# Designing a nanobody against a HIT domain-containing protein

Target, a HIT domain-containing protein from Pseudomonadota: MTDAFALDPRLAADTVVVGDLPLAQVLLMDDARYPWLILVPRRPDVSELTDLSAEDGDTLSREVRLAVGVMQALAKPDKVNVAALGNVVSQLHVHVVGRFRSDPAWPGPVWGQGEARPYPPHARAQLVERAAALFAAA

Starting nanobody, numbered sequentially along the chain: QLQLVESGGGLVQAGGSLRLSCTASGSAYRMGWFRQGPGKEREFVASIIVSDGSTYYVDSVKGRFTISRDNAKNTLYLQMNSLKSEDTAVYYCAATTEKYDLKYSHWGKGTRVTVSS

Predicted starting complex, target first:
Amino acid sequence: MTDAFALDPRLAADTVVVGDLPLAQVLLMDDARYPWLILVPRRPDVSELTDLSAEDGDTLSREVRLAVGVMQALAKPDKVNVAALGNVVSQLHVHVVGRFRSDPAWPGPVWGQGEARPYPPHARAQLVERAAALFAAA
Amino acid sequence: QLQLVESGGGLVQAGGSLRLSCTASGSAYRMGWFRQGPGKEREFVASIIVSDGSTYYVDSVKGRFTISRDNAKNTLYLQMNSLKSEDTAVYYCAATTEKYDLKYSHWGKGTRVTVSS
């Protein structure tokens, strides 16, 4: 029996919603150390890429590429990292992280490095609006 | 159901100005202008959030174009100053009706702008 899509509570707790693309919900990770978007395909019972239909897989690929472009415009990073892990939160979600040679984890991945530094609420809201505008502009 | 009707396009000399209008038949959350030049992909120009007036521009038009809205008339404007030949395009009005919709779902038929040198 298939339920409606619901964002995993652990993802919801650490993020704020930027908005919805045709397939993925876009989130901003609440960690000011790294510009960090997360794309969650809005399909129930999806934990691996192979749980998506071929059509949805193609759509997710295009939406991830779009998010990389948005990250480039948003933060102008030295590199963008794209990863799907899932060892803690099994719901399929794709990280899109802007990286700088000066960021705290460079050259390693951002997972397992130090403690998250939440954005001030006003700065967070402004960043969400900028990201949403960039997605809409693409 | 939301309908968008553009007007104000025409022929103008380089360095000149033109104001485009777009009348909406209903409520929108975000409205914007896109353009498509000859042989090119449609590209974003500017947008405005209806509720708070926040605006965003593509870099190539910053300082030359101004997006604005008259809420009483439900009309979106694009004031285009210092026009260049590369601004020649069909200009489309676009809108989203929901805050969290990241893609424009409502489009006008467009109005043609030609900038002669």

All structures and binding effects described here are predicted by computer, not measured in a laboratory.

## Y56H and L102V

Problem: The binder's L102, in the CDR3 loop, packs against target G19, D20, L21, V26, A132 and F135, with backbone hydrogen bonds to D20 and A136. Binder Y56, just past CDR2, rests on target A133. What happens with valine at 102 and histidine at 56?

Solution: The predicted effect is strongly negative, and no reliable binding pose emerges. Valine may be too short to reach both the target's strand and its helix, though the histidine could also be responsible.

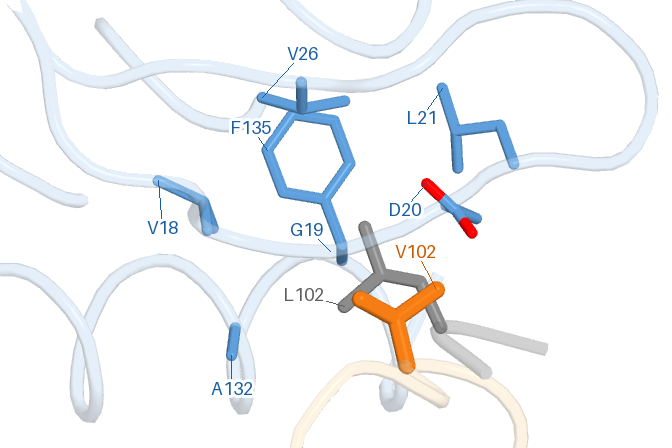
L102V, with the old side chain gray, the new one orange, and target V18, G19, D20, L21, V26, A132 and F135 blue. Each close-up shows one of several predicted models, with close polar atoms joined by dashes; some don't hold up in repeat predictions, and the text doesn't count them.

## L102H

Problem: Can histidine, as the only change, stand in for binder L102 between target L21, A132 and F135?

Solution: This variant is predicted to be very harmful, leaving the nanobody without a confident placement. A polar ring probably suits these hydrophobic neighbors poorly.

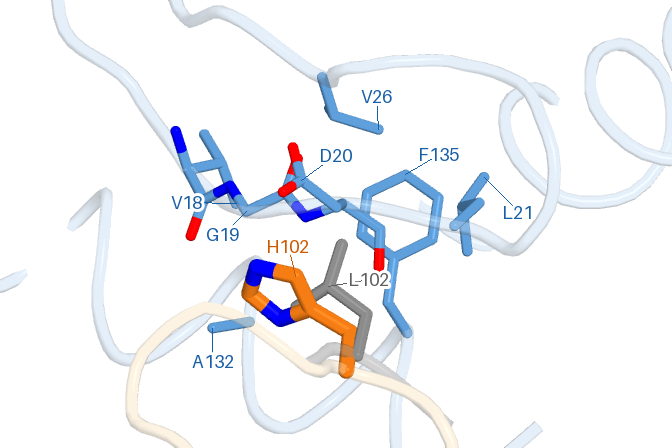
L102H overlaid on the earlier pose, near target L21, V26, A132 and F135.

## L102W

Problem: Tryptophan offers more hydrophobic surface than leucine. How does it fare at binder position 102, among the same target residues?

Solution: The predicted effect is strongly negative, and the complex cannot be modelled with confidence. The double ring is probably too large, which suggests that shape matters here alongside hydrophobicity.

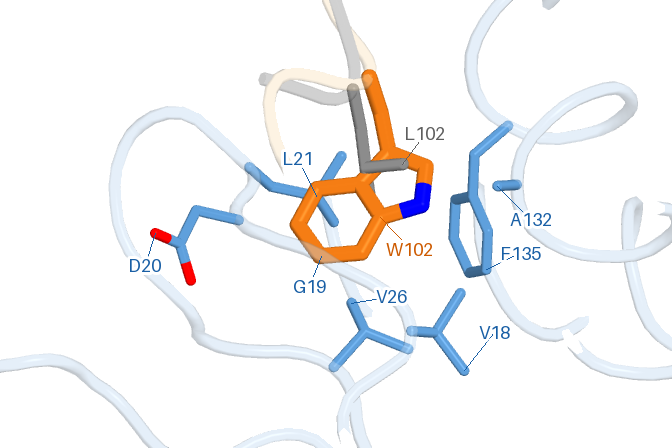
L102W overlaid on the earlier pose, near target L21, V26, A132 and F135.

## Y56K and K103W

Problem: Binder Y56 touches target A133, while binder K103 lies against target L21 and P22. What follows if the first becomes lysine and the second tryptophan?

Solution: The pair is predicted to be very harmful, so the starting design stays. No dependable pose is available to interpret. Either a charge beside the target helix or extra bulk beside its loop could be the cause.

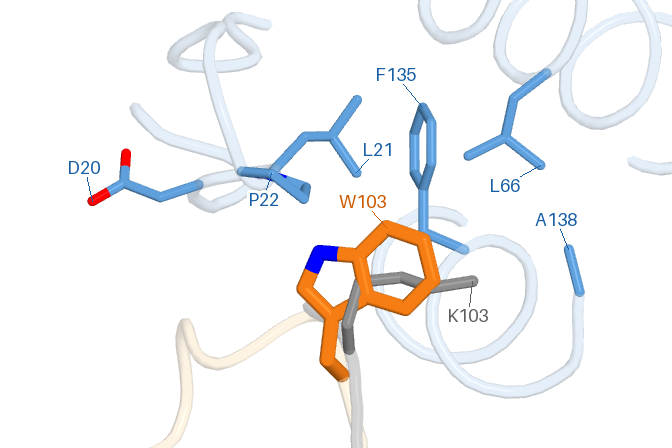
K103W with nearby target residues, including D20, L21, P22 and F135.

## T96Q and Y100R

Problem: In the binder's CDR3, T96 has no consistent target contact. Y100 packs against target V17 and G19 and shares a backbone hydrogen bond with D20. What do glutamine at 96 and arginine at 100 do?

Solution: The predicted effect is strongly positive, and both changes are carried forward. Binder R100 keeps the backbone bond, packs against target V17 and D20, and adds a salt bridge to D20. Binder Q96 only grazes target A136.

Elsewhere, target E129 gains a hydrogen bond from binder Y29 and a salt bridge from binder R30, and is no longer close to the like charge of binder D52. Better charge pairing at both target acids is a plausible explanation, but neither change can be credited alone.

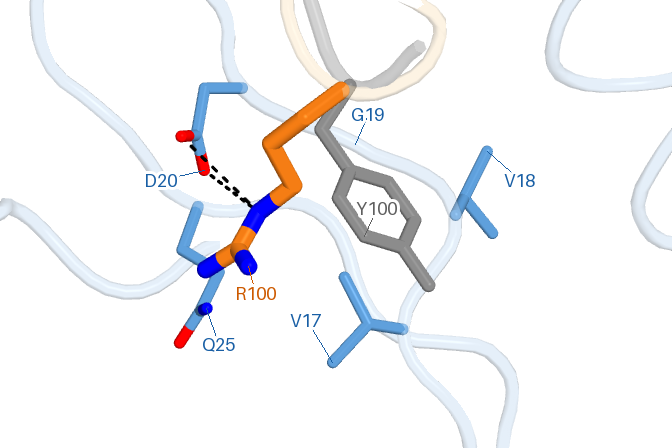
Y100R beside target V17, V18, G19, D20 and Q25.

## Y29N

Problem: In the best design so far, Y29 of the binder's CDR1 hydrogen bonds to target E129. Can asparagine, another hydrogen bond donor, take its place?

Solution: The change is predicted to be very harmful. N29 makes no lasting contact, binder R30 loses its salt bridge, and binder D52 again sits near target E129. Asparagine probably lacks the reach of tyrosine, whose bond may steady the neighboring contacts.

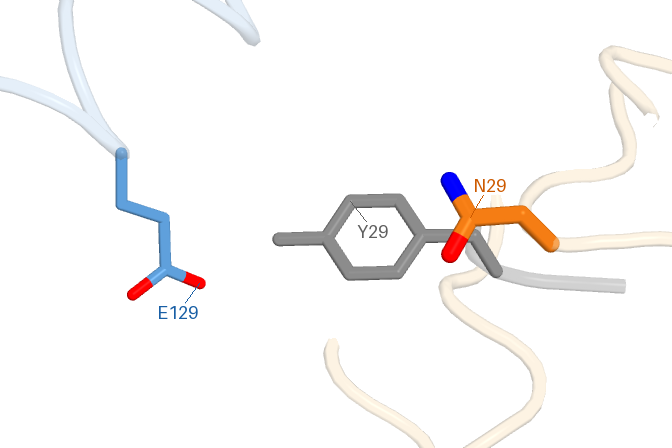
Y29N and target E129.

## R30E and Y56F

Problem: Binder R30, in CDR1, pairs with target E129 and packs against A133, while binder Y56 now touches target L134. What comes of reversing the charge at 30 and removing the hydroxyl at 56?

Solution: Together they have a strongly negative predicted effect, with no trustworthy pose. Repulsion between the new glutamate and target E129 is the likeliest reason, although this variant does not isolate it.

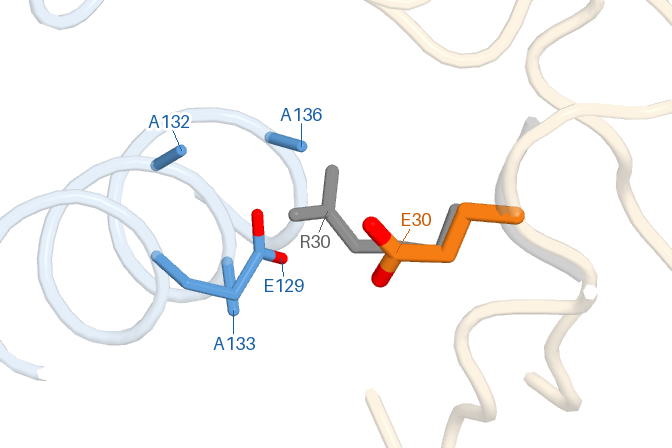
R30E overlaid on the earlier pose, with target E129, A132, A133 and A136.

## R100G

Problem: Binder R100 touches target V17 and holds D20 through packing, a salt bridge and a backbone hydrogen bond. What happens when its side chain is removed?

Solution: Glycine is predicted to be very harmful. The backbone bond survives, but the packing and salt bridge disappear, and binder I49 loses contact with target E129. The side chain appears to matter, and glycine's flexibility may also loosen CDR3.

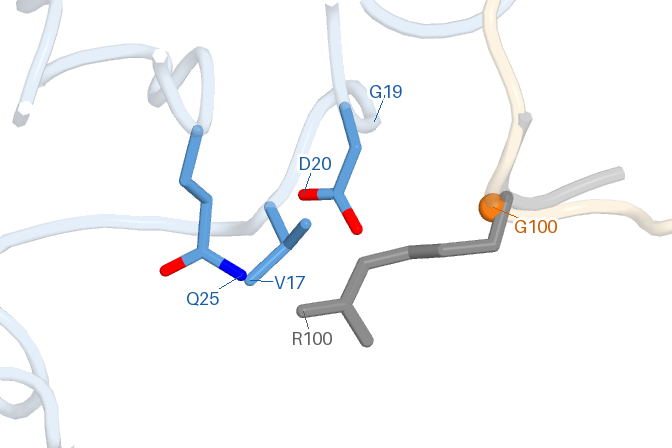
R100G beside target V17, G19, D20 and Q25.

## I49T

Problem: I49, in the binder's CDR2, packs against target E129. How does the smaller, polar threonine compare?

Solution: The predicted effect is positive, and I49T joins the best design so far. T49 keeps the packing and adds a hydrogen bond to target E129. A compact side chain with a hydroxyl probably makes a better neighbor for a carboxylate than a purely hydrocarbon one does.

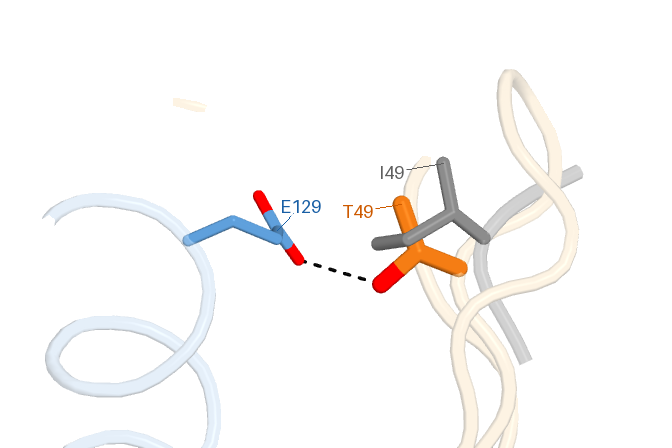
I49T and target E129.

## T97V and D101V

Problem: In CDR3, binder T97 has no regular target contact, and binder D101 only brushes target D20. What if both become valine?

Solution: The pair is predicted to be harmless but brings no clear gain, so it is not kept. V97 still makes no steady contact, V101 still brushes target D20, and binder R100 gains packing against target G19. Both positions seem peripheral enough to tolerate different chemistry.

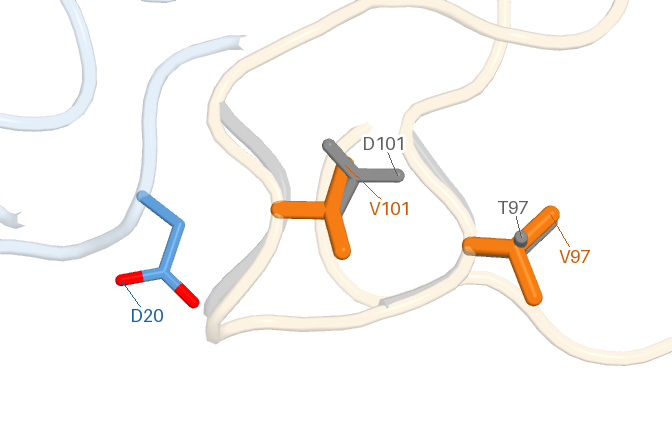
D101V and T97V, with target D20.

## R30Q and Y104F

Problem: Binder R30 forms a salt bridge with target E129 and rests on A133, while binder Y104, in CDR3, covers target A136. How do glutamine at 30 and phenylalanine at 104 fare?

Solution: Their predicted effect is strongly negative. F104 still covers target A136, but Q30 only skims that residue, and binder Y29 and T49 both lose their hydrogen bonds to target E129. This pattern points toward the missing arginine, without excluding a cost from Y104F.

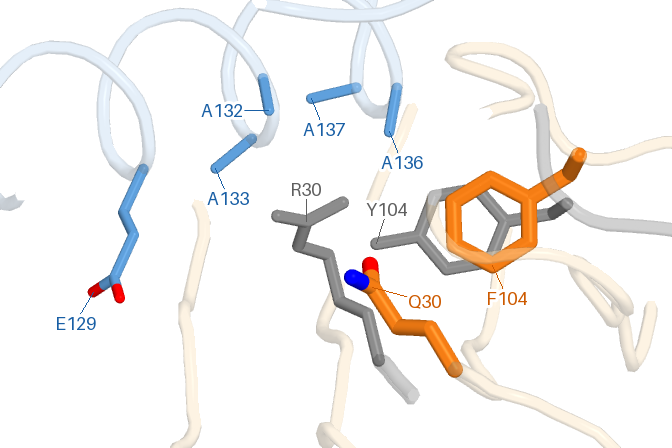
R30Q and Y104F along target E129, A132, A133, A136 and A137.

## R30L

Problem: Binder R30 supplies both charge for target E129 and packing for A133. What does an uncharged, hydrophobic leucine do there?

Solution: Leucine is predicted to be harmful. It preserves the packing on target A133, but E129 loses the salt bridge and its hydrogen bonds from binder Y29 and T49. Binder S51 provides a new bond to that glutamate, while the binder's acidic D52 draws close to it. Packing alone apparently cannot replace arginine's charge.

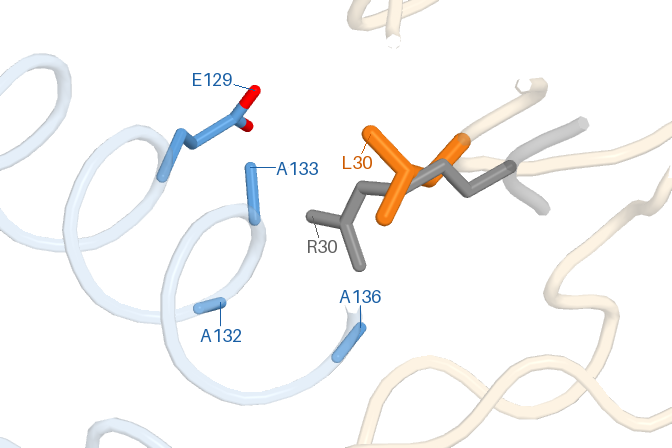
R30L near target E129, A132, A133 and A136.

## T49Y and D52H

Problem: Binder T49 packs against and hydrogen bonds to target E129, which binder D52, also in CDR2, hardly touches. What results from tyrosine at 49 and histidine at 52?

Solution: The predicted effect is strongly negative, despite new hydrogen bonds from H52 to target E129 and from Y49 to that residue's backbone. Binder Y29 and R30 both lose their hold on the same glutamate. The larger rings may displace more valuable partners, though their separate roles are unknown.

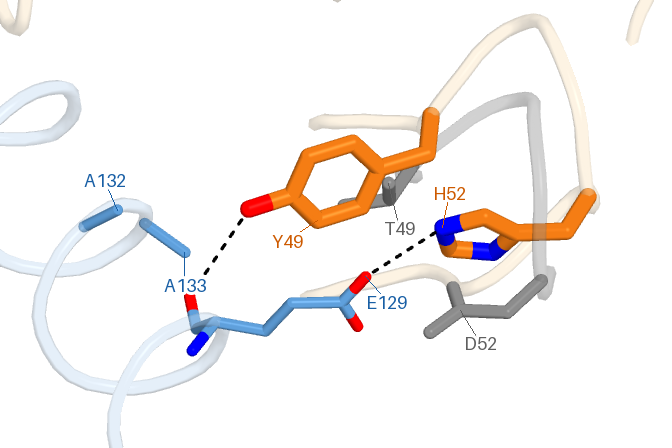
T49Y and D52H, with target E129, A132 and A133.

## R100P

Problem: In the best design so far, the only steady contact of binder R100 is its backbone hydrogen bond with target D20. Can proline serve here?

Solution: Proline is predicted to be very harmful. The backbone bond remains and binder L102 gains contact with target V26, so the contacts do not explain the result. Proline may strain the loop, or arginine's charge may help even without a persistent salt bridge.

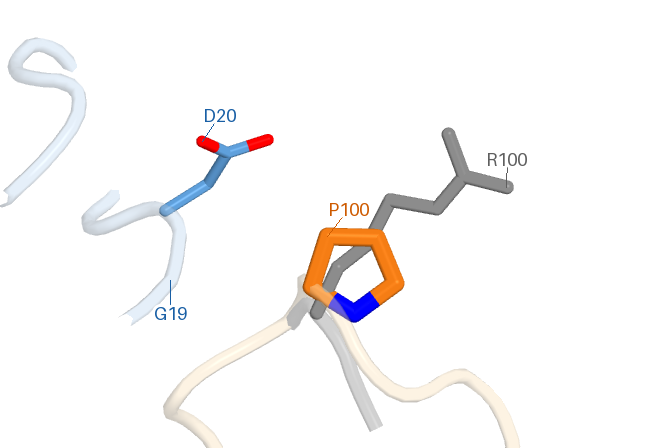
R100P beside target G19 and D20.

## D52R and Y56I

Problem: Binder D52 and Y56 now make only glancing contacts, with target E129 and R130 respectively. What do arginine at 52 and isoleucine at 56 bring?

Solution: The predicted effect is roughly neutral, and neither change is kept. R52 finds no stable partner, I56 packs against target A133 and L134, and binder T49 loses its hydrogen bond to target E129. The gain and loss may cancel, or both may be minor.

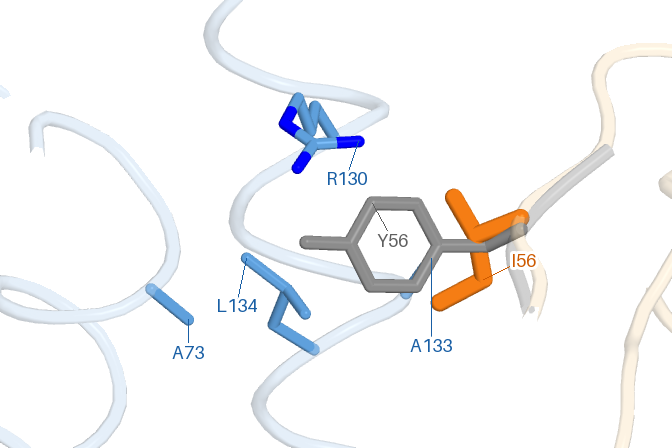
Y56I near target A73, R130, A133 and L134.

## L102E

Problem: Binder L102 sits among target V18, G19, D20, L21, A132 and F135, with a backbone hydrogen bond to D20. How does glutamate fare in that space?

Solution: The change is predicted to be very harmful, and no convincing pose is found. Burying a negative charge among hydrophobic residues, close to target D20, is probably costly. As with histidine and tryptophan, the result suggests a site suited to a medium-sized aliphatic side chain.

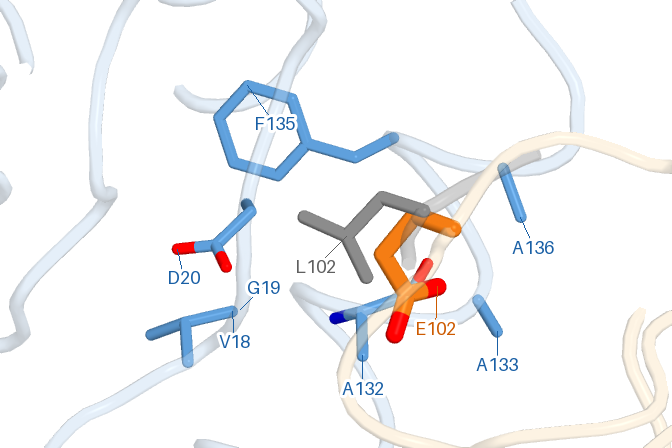
L102E overlaid on the earlier pose, near target V18, G19, D20, A132 and F135.

## Y29T and R30S

Problem: Binder Y29 and R30 both engage target E129, and the arginine also touches target A133. What happens with the short hydroxyl side chains of threonine and serine?

Solution: This variant has a strongly negative predicted effect. Neither new residue keeps a steady contact, and binder T49 also lets go of target E129. Both can donate hydrogen bonds, but they probably cannot span the gap from CDR1 to the helix.

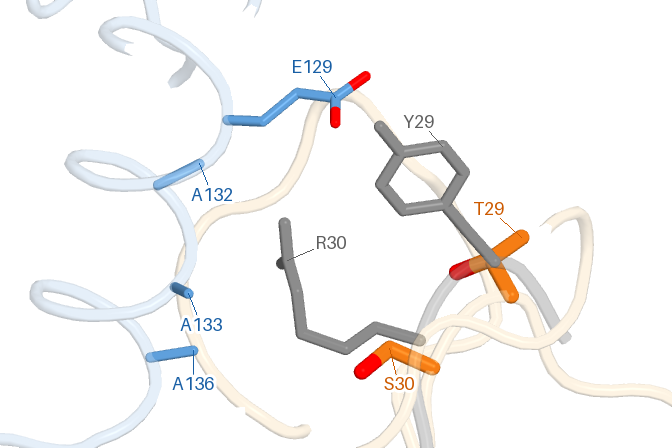
R30S and Y29T, with target E129, A132, A133 and A136.

## T49M and Y56Q

Problem: Binder T49 hydrogen bonds to and packs against target E129, while binder Y56 grazes target R130. What do methionine at 49 and glutamine at 56 do?

Solution: The pair is predicted to be harmful. M49 has only slight contact with target E129, as does Q56 with target A133 and L134. Losing threonine's close polar fit is a reasonable explanation, but the glutamine may contribute.

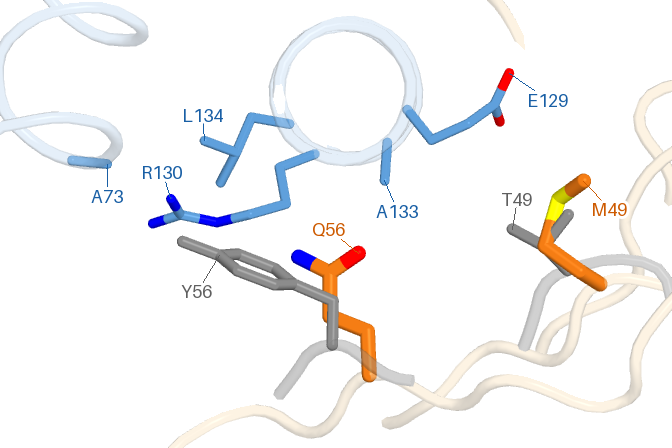
Y56Q and T49M near target E129, R130, A133 and L134.

## The design with I49T, T96Q and Y100R

The best design overall carries these three changes. Their combined predicted effect relative to the start is strongly positive, and the interface is modelled with confidence.

Final sequence: QLQLVESGGGLVQAGGSLRLSCTASGSAYRMGWFRQGPGKEREFVASITVSDGSTYYVDSVKGRFTISRDNAKNTLYLQMNSLKSEDTAVYYCAAQTEKRDLKYSHWGKGTRVTVSS

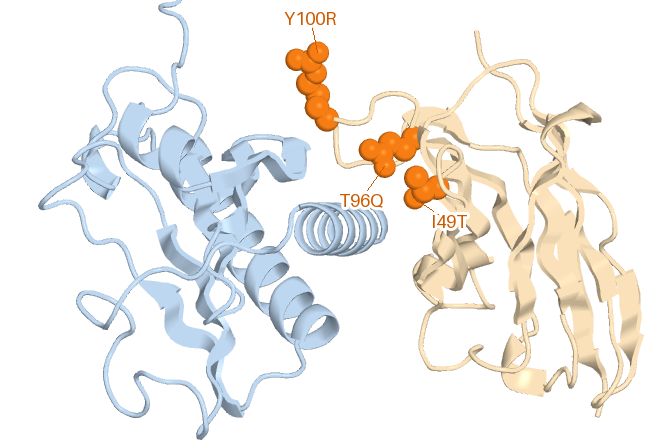
The whole final complex, with the target pale blue, the binder pale orange, and the side chains changed by I49T, T96Q and Y100R as orange spheres.

## What this target wants from a binder

The predictions favor leucine at binder position 102, lodged between target V18 to L21 on one side and the helix residues A132 and F135 on the other. Binder residues 100 and 102 both make backbone hydrogen bonds with target D20. Arginine is favored at 100, although its salt bridge does not persist in the final model.

Around target E129, the predictions favor three binder side chains working together: a long hydrogen bond donor in Y29, a positive charge in R30 and a small hydroxyl-bearing residue in T49. Farther along the helix, the binder's aromatic Y104 and F44 cover target A136 and A137, though neither is tested alone. Binder positions 52, 56, 97 and 101 tolerate some paired changes without benefit.

The predictions argue against charged or aromatic residues at binder position 102, glycine or proline at 100, short side chains at 29, and loss of the positive charge at 30. They also disfavor new hydrogen bonds that come at the expense of the existing grip of binder Y29 and R30 on target E129.